User: The target is an ArnR1-like winged helix-turn-helix domain-containing protein from Candidatus Methanomassiliicoccus intestinalis.

Target sequence: MTETYFDRLVKDVLLVINNHPGCCSYTDLLDYAGSKNISEGGLGSVLSHLSLMEFVTVSEKTVYKITAKGTMHLRKCRALPDNQTKLDFLEGL

Starting nanobody: EVQLQASGGGFVQPGGSLRLSCAASGSTSLSDAVGWFRQAPGKEREFVSAIIEFKDVFSYYADSVKGRFTISRDNSKNTVYLQMNSLRAEDTATYYCAPLDGFYNLRKYSYWGQGTQVTVSS

Folding the sequences together gives this model.
Amino acid sequence: MTETYFDRLVKDVLLVINNHPGCCSYTDLLDYAGSKNISEGGLGSVLSHLSLMEFVTVSEKTVYKITAKGTMHLRKCRALPDNQTKLDFLEGL
Amino acid sequence: EVQLQASGGGFVQPGGSLRLSCAASGSTSLSDAVGWFRQAPGKEREFVSAIIEFKDVFSYYADSVKGRFTISRDNSKNTVYLQMNSLRAEDTATYYCAPLDGFYNLRKYSYWGQGTQVTVSS
């Protein structure tokens, strides 16, 4: 495995948001994080990263929606072998 | 409840430099994710820069400040710094720092504290 822990966590959380369009609230994500032993602080860091990279937006009801940039990121991650490094992944774009 | 205090603002001429500090008040440690925001009178608060420490360190910048501002973190001093170089008149604003959570961009003014004034003028 050459993917970092943070890279995998970002991908996994973004995929959860993608798979629940229009109904993925912060509370839902907190429950997901709990089921994976991810701290609330860790989840906050991941969600902040996703927002800063413009992979997601969040509504006033704290519902997360994936953006076009977010879906592109997921496709890039799925288009490469799981064991390649992050650098090799980026070079294969 | 973590409360962050921004400081280090002042008056500076165009092209000048300032370093802002962000420290936790009454807390033993900073949050893993800290962001800087600014607001000029009559305008909405805008993102400036962020630092996220999650095993690795990640830095983020608004396009308007890339190459001029540098964010850093000193864990021994429990402080995040924003080094602002090549300052311009449009950088004039009140600067705020705050912990970043999953919905920081929805937070009201009370979340952001007092801020520190930066004025860039001849």
């Amino acid at each position: 495995m050459t993917e970092t822990y943070f890279d995998r966590l970002v991908k996994d959380v973004l995929l959860v948001i993608n798979n629940h369009p229009g109904c993925c609230s912060y509370t839902d994500l907190l429950d997901y994080a709990g089921s994976k032993n991810i701290s609330e602080g860790g989840l906050g860091s991941v969600l902040s990263h996703l927002s800063l990279m413009e992979f997601v937006t969040v509504s006033e009801k704290t519902v997360y929606k994936i953006t076009a940039k977010g879906t592109m990121h997921l496709r890039k991650c799925r288009a490469l072998p799981d064991n390649q490094t992050k650098l090799d992944f980026l070079e294969g774009l | 409840e973590v409360q962050l205090q921004a400081s280090g603002g002042g008056f500076v001429q165009p092209g000048g430099s300032l370093r802002l500090s962000c420290a936790a008040s009454g807390s033993t440690s900073l949050s893993d994710a800290v962001g800087w925001f600014r607001q000029a009178p009559g305008k909405e608060r805008e993102f400036v820069s962020a630092i996220i420490e999650f095993k690795d360190v990640f830095s983020y910048y608004a396009d308007s400040v890339k190459g001029r501002f540098t964010i850093s973190r000193d864990n021994s001093k429990n402080t995040v710094y924003l080094q602002m170089n090549s300052l311009r008149a449009e950088d004039t604003a009140t600067y705020y720092c705050a912990p970043l959570d999953g919905f920081y961009n929805l937070r009201k003014y009370s979340y952001w504290g007092q801020g520190t004034q930066v004025t860039v003028s001849s």

Where does the nanobody sit?

Reply: It covers helical target residues around Tyr5 to Leu9, Tyr26 and Gly42 to Met53, and its CDR3 reaches the strands and loop spanning target Val58 to Tyr64. Numbering is sequential along each chain, with no antibody scheme. All structures and outcomes here are computed predictions, not laboratory measurements.

User: What does F103E do in the nanobody's CDR3?

Reply: Phe103 rests against target Tyr26. The mutant is predicted to bind far worse than the starting design. Glu103 touches target Thr62 instead, so losing the tyrosine contact or adding negative charge may be costly.

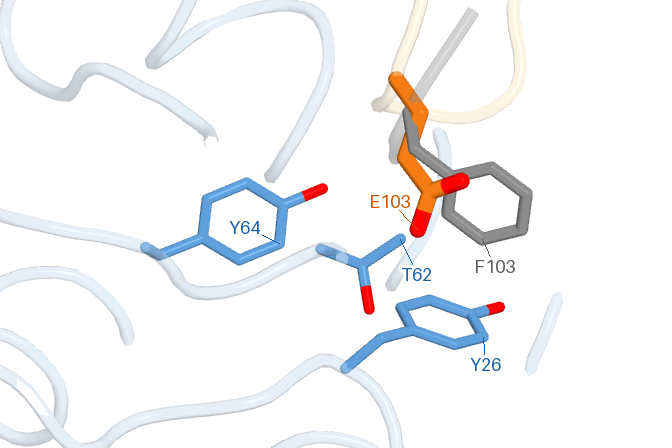
F103E near target Tyr26, Thr62 and Tyr64, with the old side chain gray, the new one orange and target residues blue. Here and below, any dashes link polar atoms that lie close in one sampled model; only those that persist from model to model count as bonds in the text.

User: And G102P/Y104L?

Reply: The Gly102 backbone hydrogen-bonds to target Tyr64, while Tyr104 touches target Ser48. Predicted binding is worse. Pro102 keeps the bond and meets target Tyr26, Gly44 and Leu47, and Phe103 gains target Thr62, but Leu104 has no stable contact. Either a stiffer backbone or the lost ring could be responsible.

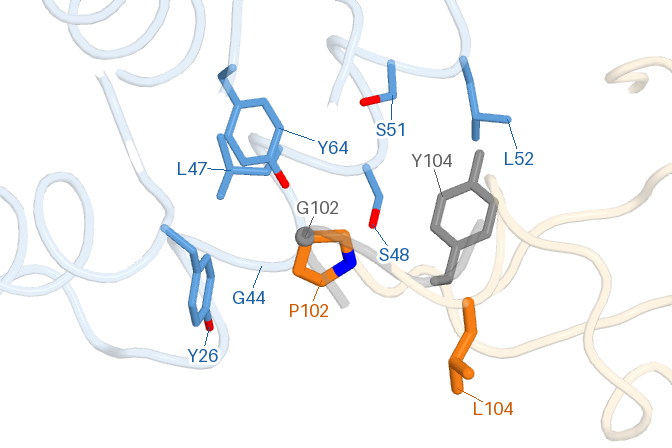
G102P/Y104L near target Tyr26, Gly44, Leu47, Ser48 and Tyr64.

User: What about G102P/L106I?

Reply: Besides the hydrogen-bonding glycine, this replaces Leu106, which lies along target Val58, Ser59 and Glu60. The pair is predicted to bind worse. Pro102 touches target Tyr26 and Leu47 without the bond, and Ile106 only grazes target Glu60. These losses may outweigh the gains, including Phe103 reaching target Thr62.

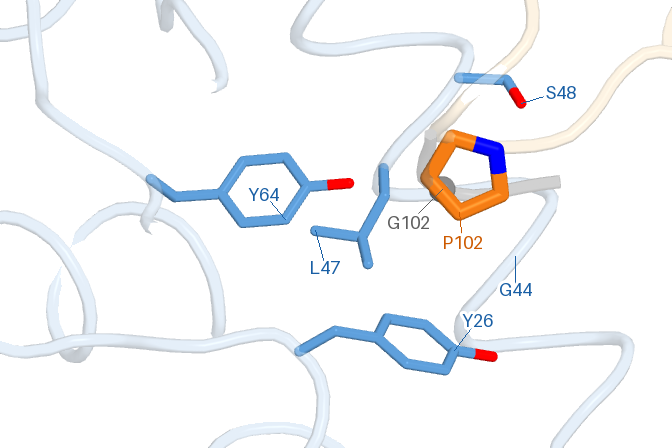
G102P near target Tyr26, Leu47 and Tyr64.

User: How does D101S/N105I fare?

Reply: Asp101 brushes target Gly44 and Ser48, and Asn105 brushes target Val58. The mutant is expected to bind worse. Ser101 remains marginal, Ile105 packs against target Val58, and binder Lys108 gains a salt bridge to target Glu60. The contacts don't explain the decline.

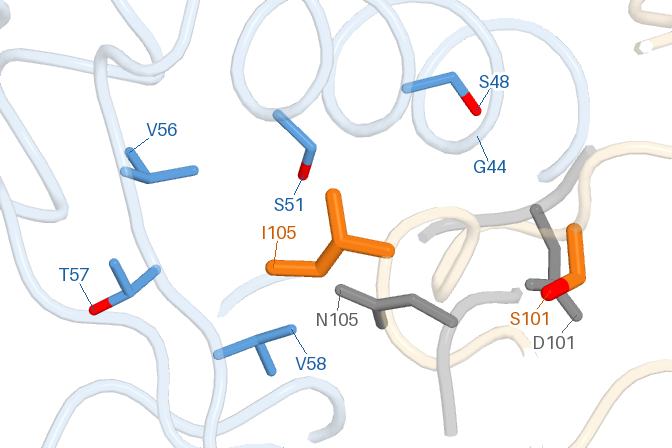
D101S/N105I near target Gly44, Ser48 and Val58.

User: What happens with K55P/L100H?

Reply: Lys55 in CDR2 touches target Tyr5, and Leu100 in CDR3 touches target Ser48. Binding is predicted to be far worse, and the nanobody cannot be placed reliably. Proline might distort CDR2, or histidine might fit poorly.

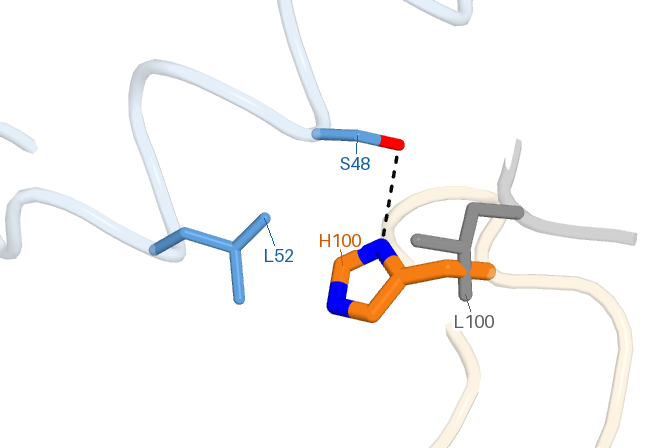
L100H near target Ser48 and Leu52.

User: And N105I alone?

Reply: Asn105 just reaches target Val58. This mutant is predicted to bind worse, so the start remains the best design so far. Ile105 finds no steady partner, suggesting that hydrophobicity alone is insufficient here.

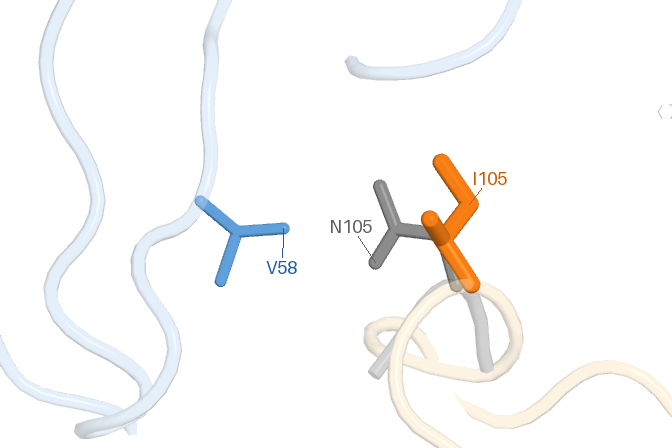
N105I near target Val58.

User: What does F103R/N105P do?

Reply: It replaces the ring against target Tyr26 and the asparagine skimming target Val58. The mutant is predicted to bind better and becomes the best design so far. Arg103 still contacts target Tyr26, while Pro105 lies against target Val58, Ser59 and Glu60. Binder Leu106 gains target Leu52, and Lys108 forms a salt bridge with target Glu60, although binder Lys55 and Leu100 lose their packing. Arginine can stack its charged group on an aromatic ring, and proline may steady the loop, but this pair cannot separate their effects.

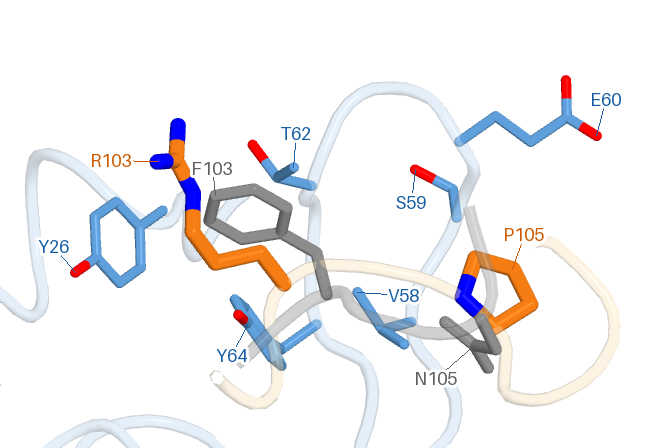
F103R/N105P near target Tyr26, Val58, Ser59 and Glu60.

User: Building on that, what about I52F/L100V?

Reply: Ile52 in CDR2 sits against target Ser48 and His49, while Leu100 now only skims target Ser48 and Leu52. Predicted binding is far worse, with no dependable placement. Phenylalanine may crowd the helix, though valine could contribute.

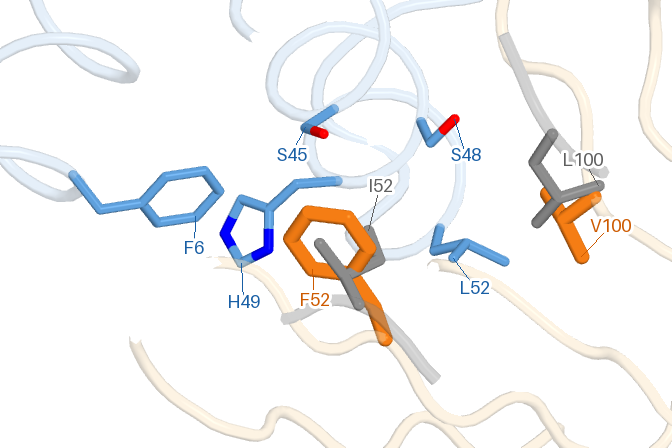
I52F/L100V near target Ser48, His49 and Leu52.

User: And I52Y/R103F?

Reply: Ile52 contacts target Ser48 and His49, and Arg103 contacts target Tyr26. The mutant is predicted to bind far worse. Tyr52 touches target Phe6 and Ser45 and hydrogen-bonds to target His49, and Phe103 keeps the tyrosine contact. However, the nanobody shifts, and its Ala50 and Tyr60 lose target Leu52. The larger residue at 52 may force that shift.

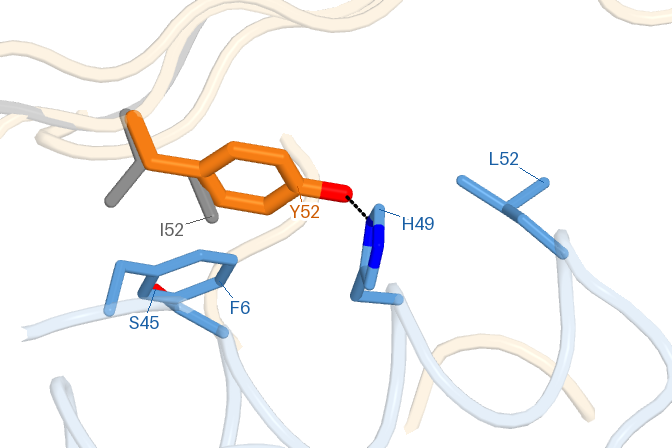
I52Y near target Phe6, Ser45, His49 and Leu52, with the old binder laid onto the new pose.

User: How about G102K/L106F?

Reply: The Gly102 backbone now bonds to both target Ser48 and Tyr64, and Leu106 touches target Leu52. Far worse binding is predicted. Lys102 meets target Gly44 but makes neither bond, while Phe106 touches target Ser51 and Leu52. Binder Ile52, Phe54 and Pro105 also lose some packing, so the added bulk may unsettle the wider interface.

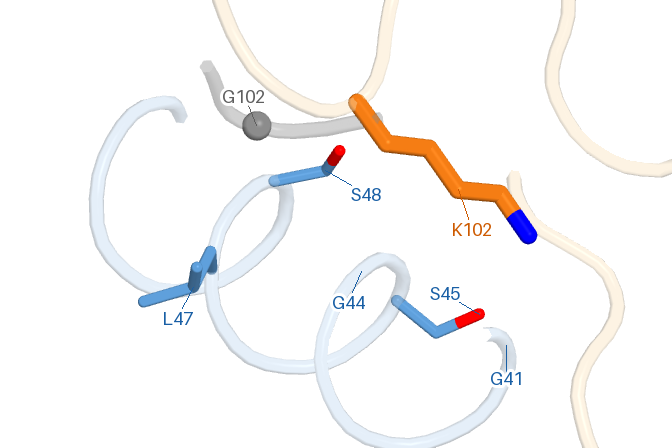
G102K near target Gly44, Ser45 and Ser48.

User: What does F58Y do?

Reply: Phe58 in CDR2 leans on target Phe6. The mutant is predicted to bind better, and F58Y joins F103R/N105P in the best design so far. Tyr58 keeps the same partner, so the contacts don't explain the gain. Its hydroxyl might suit a partly exposed position.

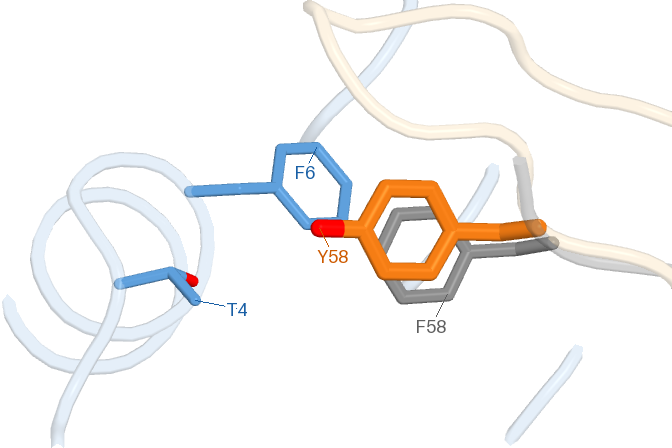
F58Y near target Thr4 and Phe6.

User: And R103W?

Reply: Arg103 lies against target Tyr26. With tryptophan, predicted binding is far worse. That contact survives and Leu100 regains target Ser48, but Gly102 loses its bond to that serine, and Pro105 leaves target Ser59 and Glu60. The bulky ring probably disturbs the seating of CDR3.

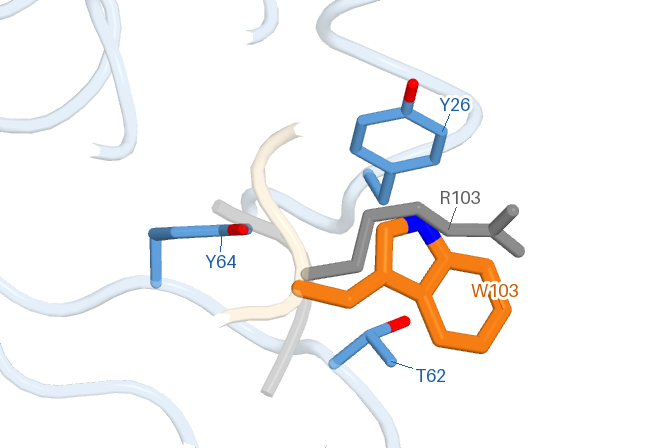
R103W near target Tyr26, Thr62 and Tyr64.

User: What about I52Q?

Reply: In the best design so far, Ile52 touches target Ser45, Ser48 and His49. The mutant is predicted to bind worse. Gln52 hydrogen-bonds to the backbone of target Ser45 but gives up the other partners. The new bond apparently cannot repay the lost packing.

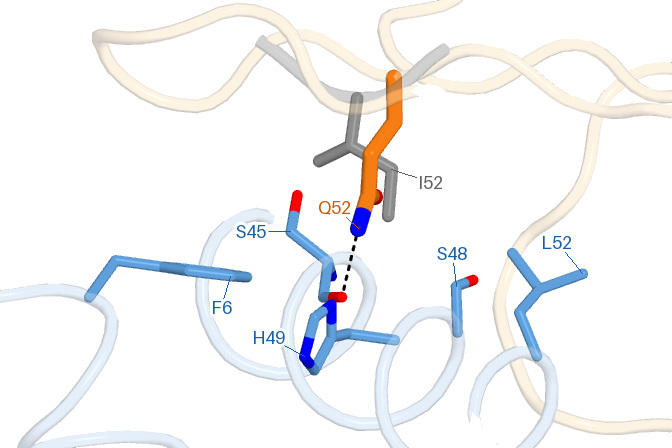
I52Q near target Ser45, Ser48 and His49.

User: How does R103F fare alone?

Reply: It swaps the arginine on target Tyr26 for the original residue. Binding is expected to be worse. Phe103 touches target Tyr26 and Thr62, the backbone bond to target Ser48 passes from binder Gly102 to Asp101, and Pro105 loses target Ser59. This isolates a benefit of arginine, perhaps through its charge or the way it positions the loop.

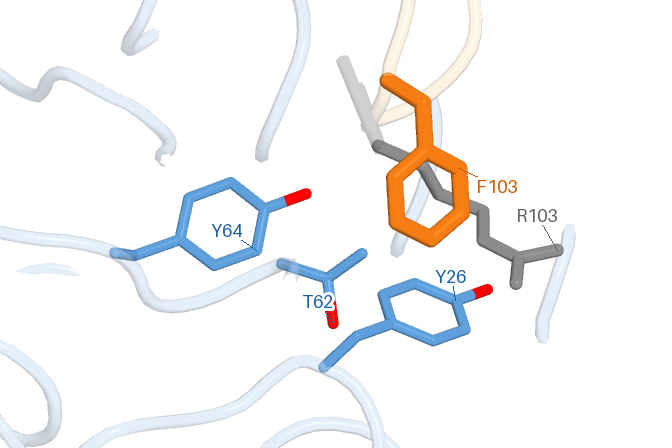
R103F near target Tyr26, Thr62 and Tyr64.

User: And A33V/L100I?

Reply: Ala33 in CDR1 grazes target Ser45 and Ser48, as Leu100 does target Ser48 and Leu52. The pair is predicted to bind worse. Val33 packs against target Ser48, Ile100 stays peripheral, and Ile52 loses target Ser45. Branching close to the backbone may be awkward at either position.

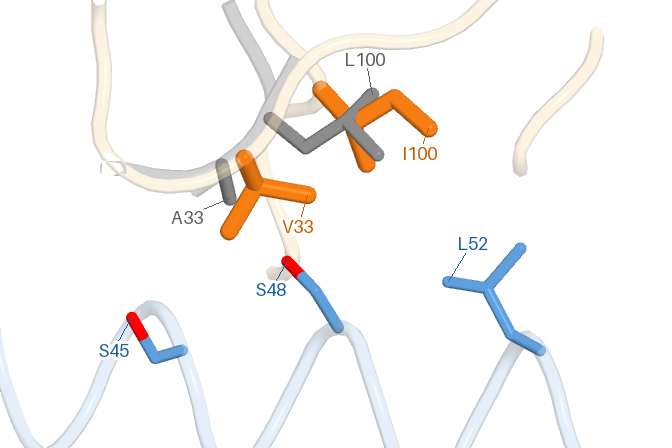
A33V/L100I near target Ser45, Ser48 and Leu52.

User: What happens with I52K?

Reply: Ile52 covers target Ser45, Ser48 and His49. Predicted binding is far worse, and no reliable arrangement emerges. A long, charged side chain is probably hard to bury against this helix.

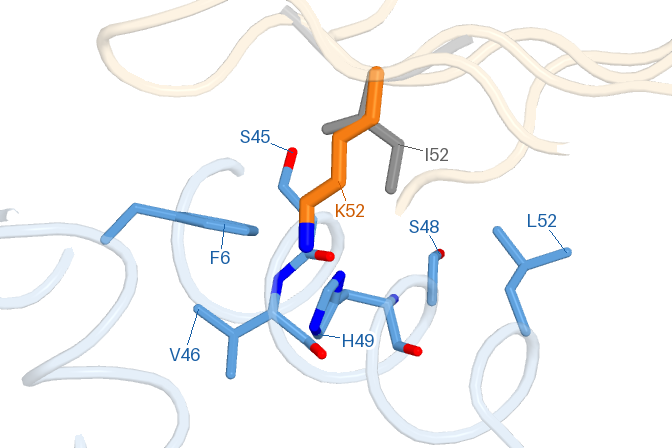
I52K near target Ser45, Ser48 and His49, with the mutant laid onto the earlier design's pose.

User: What about A33V by itself?

Reply: Ala33 lightly touches target Ser45 and Ser48. Predicted binding is about the same, so alanine stays. Val33 packs against both serines while Ile52 loses target Ser45, possibly an even trade. The decline with A33V/L100I therefore likely involves L100I, alone or in combination.

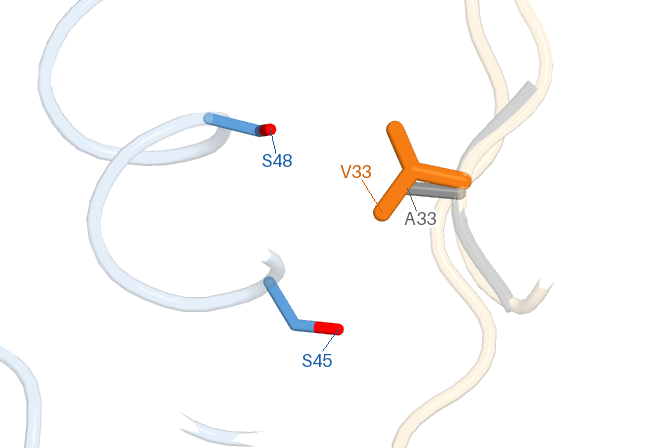
A33V near target Ser45 and Ser48.

User: And K108D?

Reply: Lys108 in CDR3 forms a salt bridge with target Glu60. Predicted binding is essentially unchanged, and lysine is kept. Asp108 puts a like charge near that glutamate without evident penalty, suggesting that the bridge contributes little.

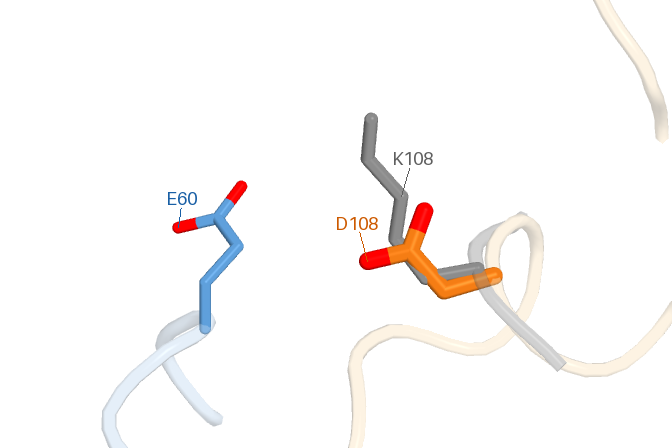
K108D near target Glu60.

User: What does F54H do?

Reply: Phe54 in CDR2 nestles among target Tyr5, Phe6, Leu9 and Gly42. The mutant is predicted to bind worse. His54 retains only target Tyr5 and Phe6, so a smaller, more polar ring seems to fill this hydrophobic patch less well.

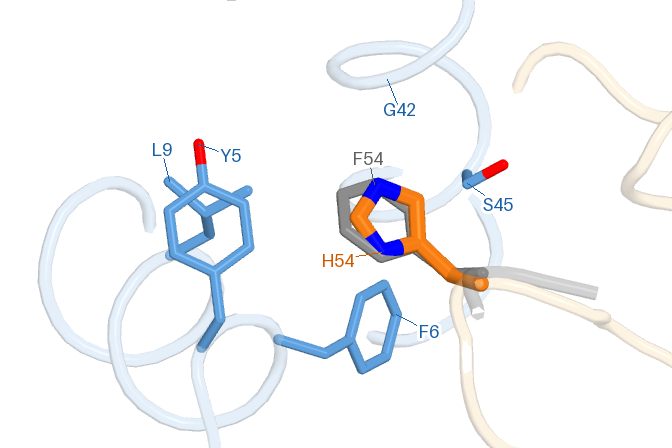
F54H near target Tyr5, Phe6, Leu9 and Gly42.

User: Which design is best overall?

Reply: F58Y/F103R/N105P, which has a confidently modelled interface and is predicted to bind far better than the start.

Final sequence: EVQLQASGGGFVQPGGSLRLSCAASGSTSLSDAVGWFRQAPGKEREFVSAIIEFKDVYSYYADSVKGRFTISRDNSKNTVYLQMNSLRAEDTATYYCAPLDGRYPLRKYSYWGQGTQVTVSS

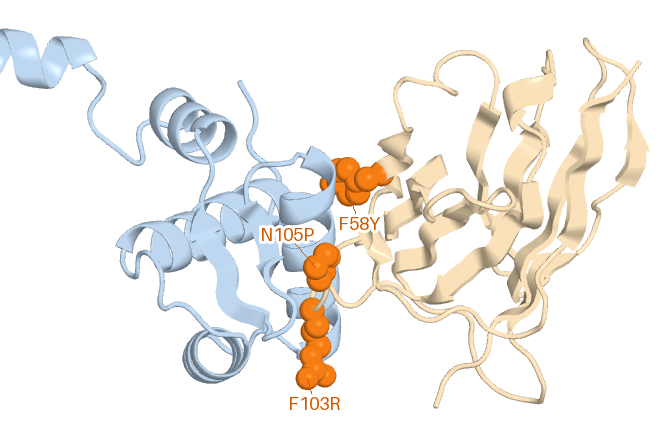
The final complex, with the target pale blue, the binder pale orange and side chains that differ from the start as orange spheres.

User: What does this target want from a binder?

Reply: Against the helices, the predictions favor well-fitted hydrophobic packing: compact binder Ile52, Phe54 in the patch around target Phe6, and Tyr58 beside it. Binder Phe47, Ala50 and Tyr60 cover target Leu52, with Tyr60 also hydrogen-bonding to target His49, though these positions are untested.

In CDR3, they favor Arg103 against target Tyr26, accompanied by Pro105 along target Val58 to Glu60 and the backbone bonds of Gly102 to target Ser48 and Tyr64. The evidence for that proline and glycine comes only from paired mutations. Binder position 33 tolerates valine, and 108 tolerates charge reversal.

The predictions disfavor glutamine or lysine at binder position 52, histidine at 54, and glutamate, tryptophan or, less strongly, phenylalanine at 103. Isoleucine at 105 also fares worse, as do pairs that put an aromatic ring at 52 or replace Gly102.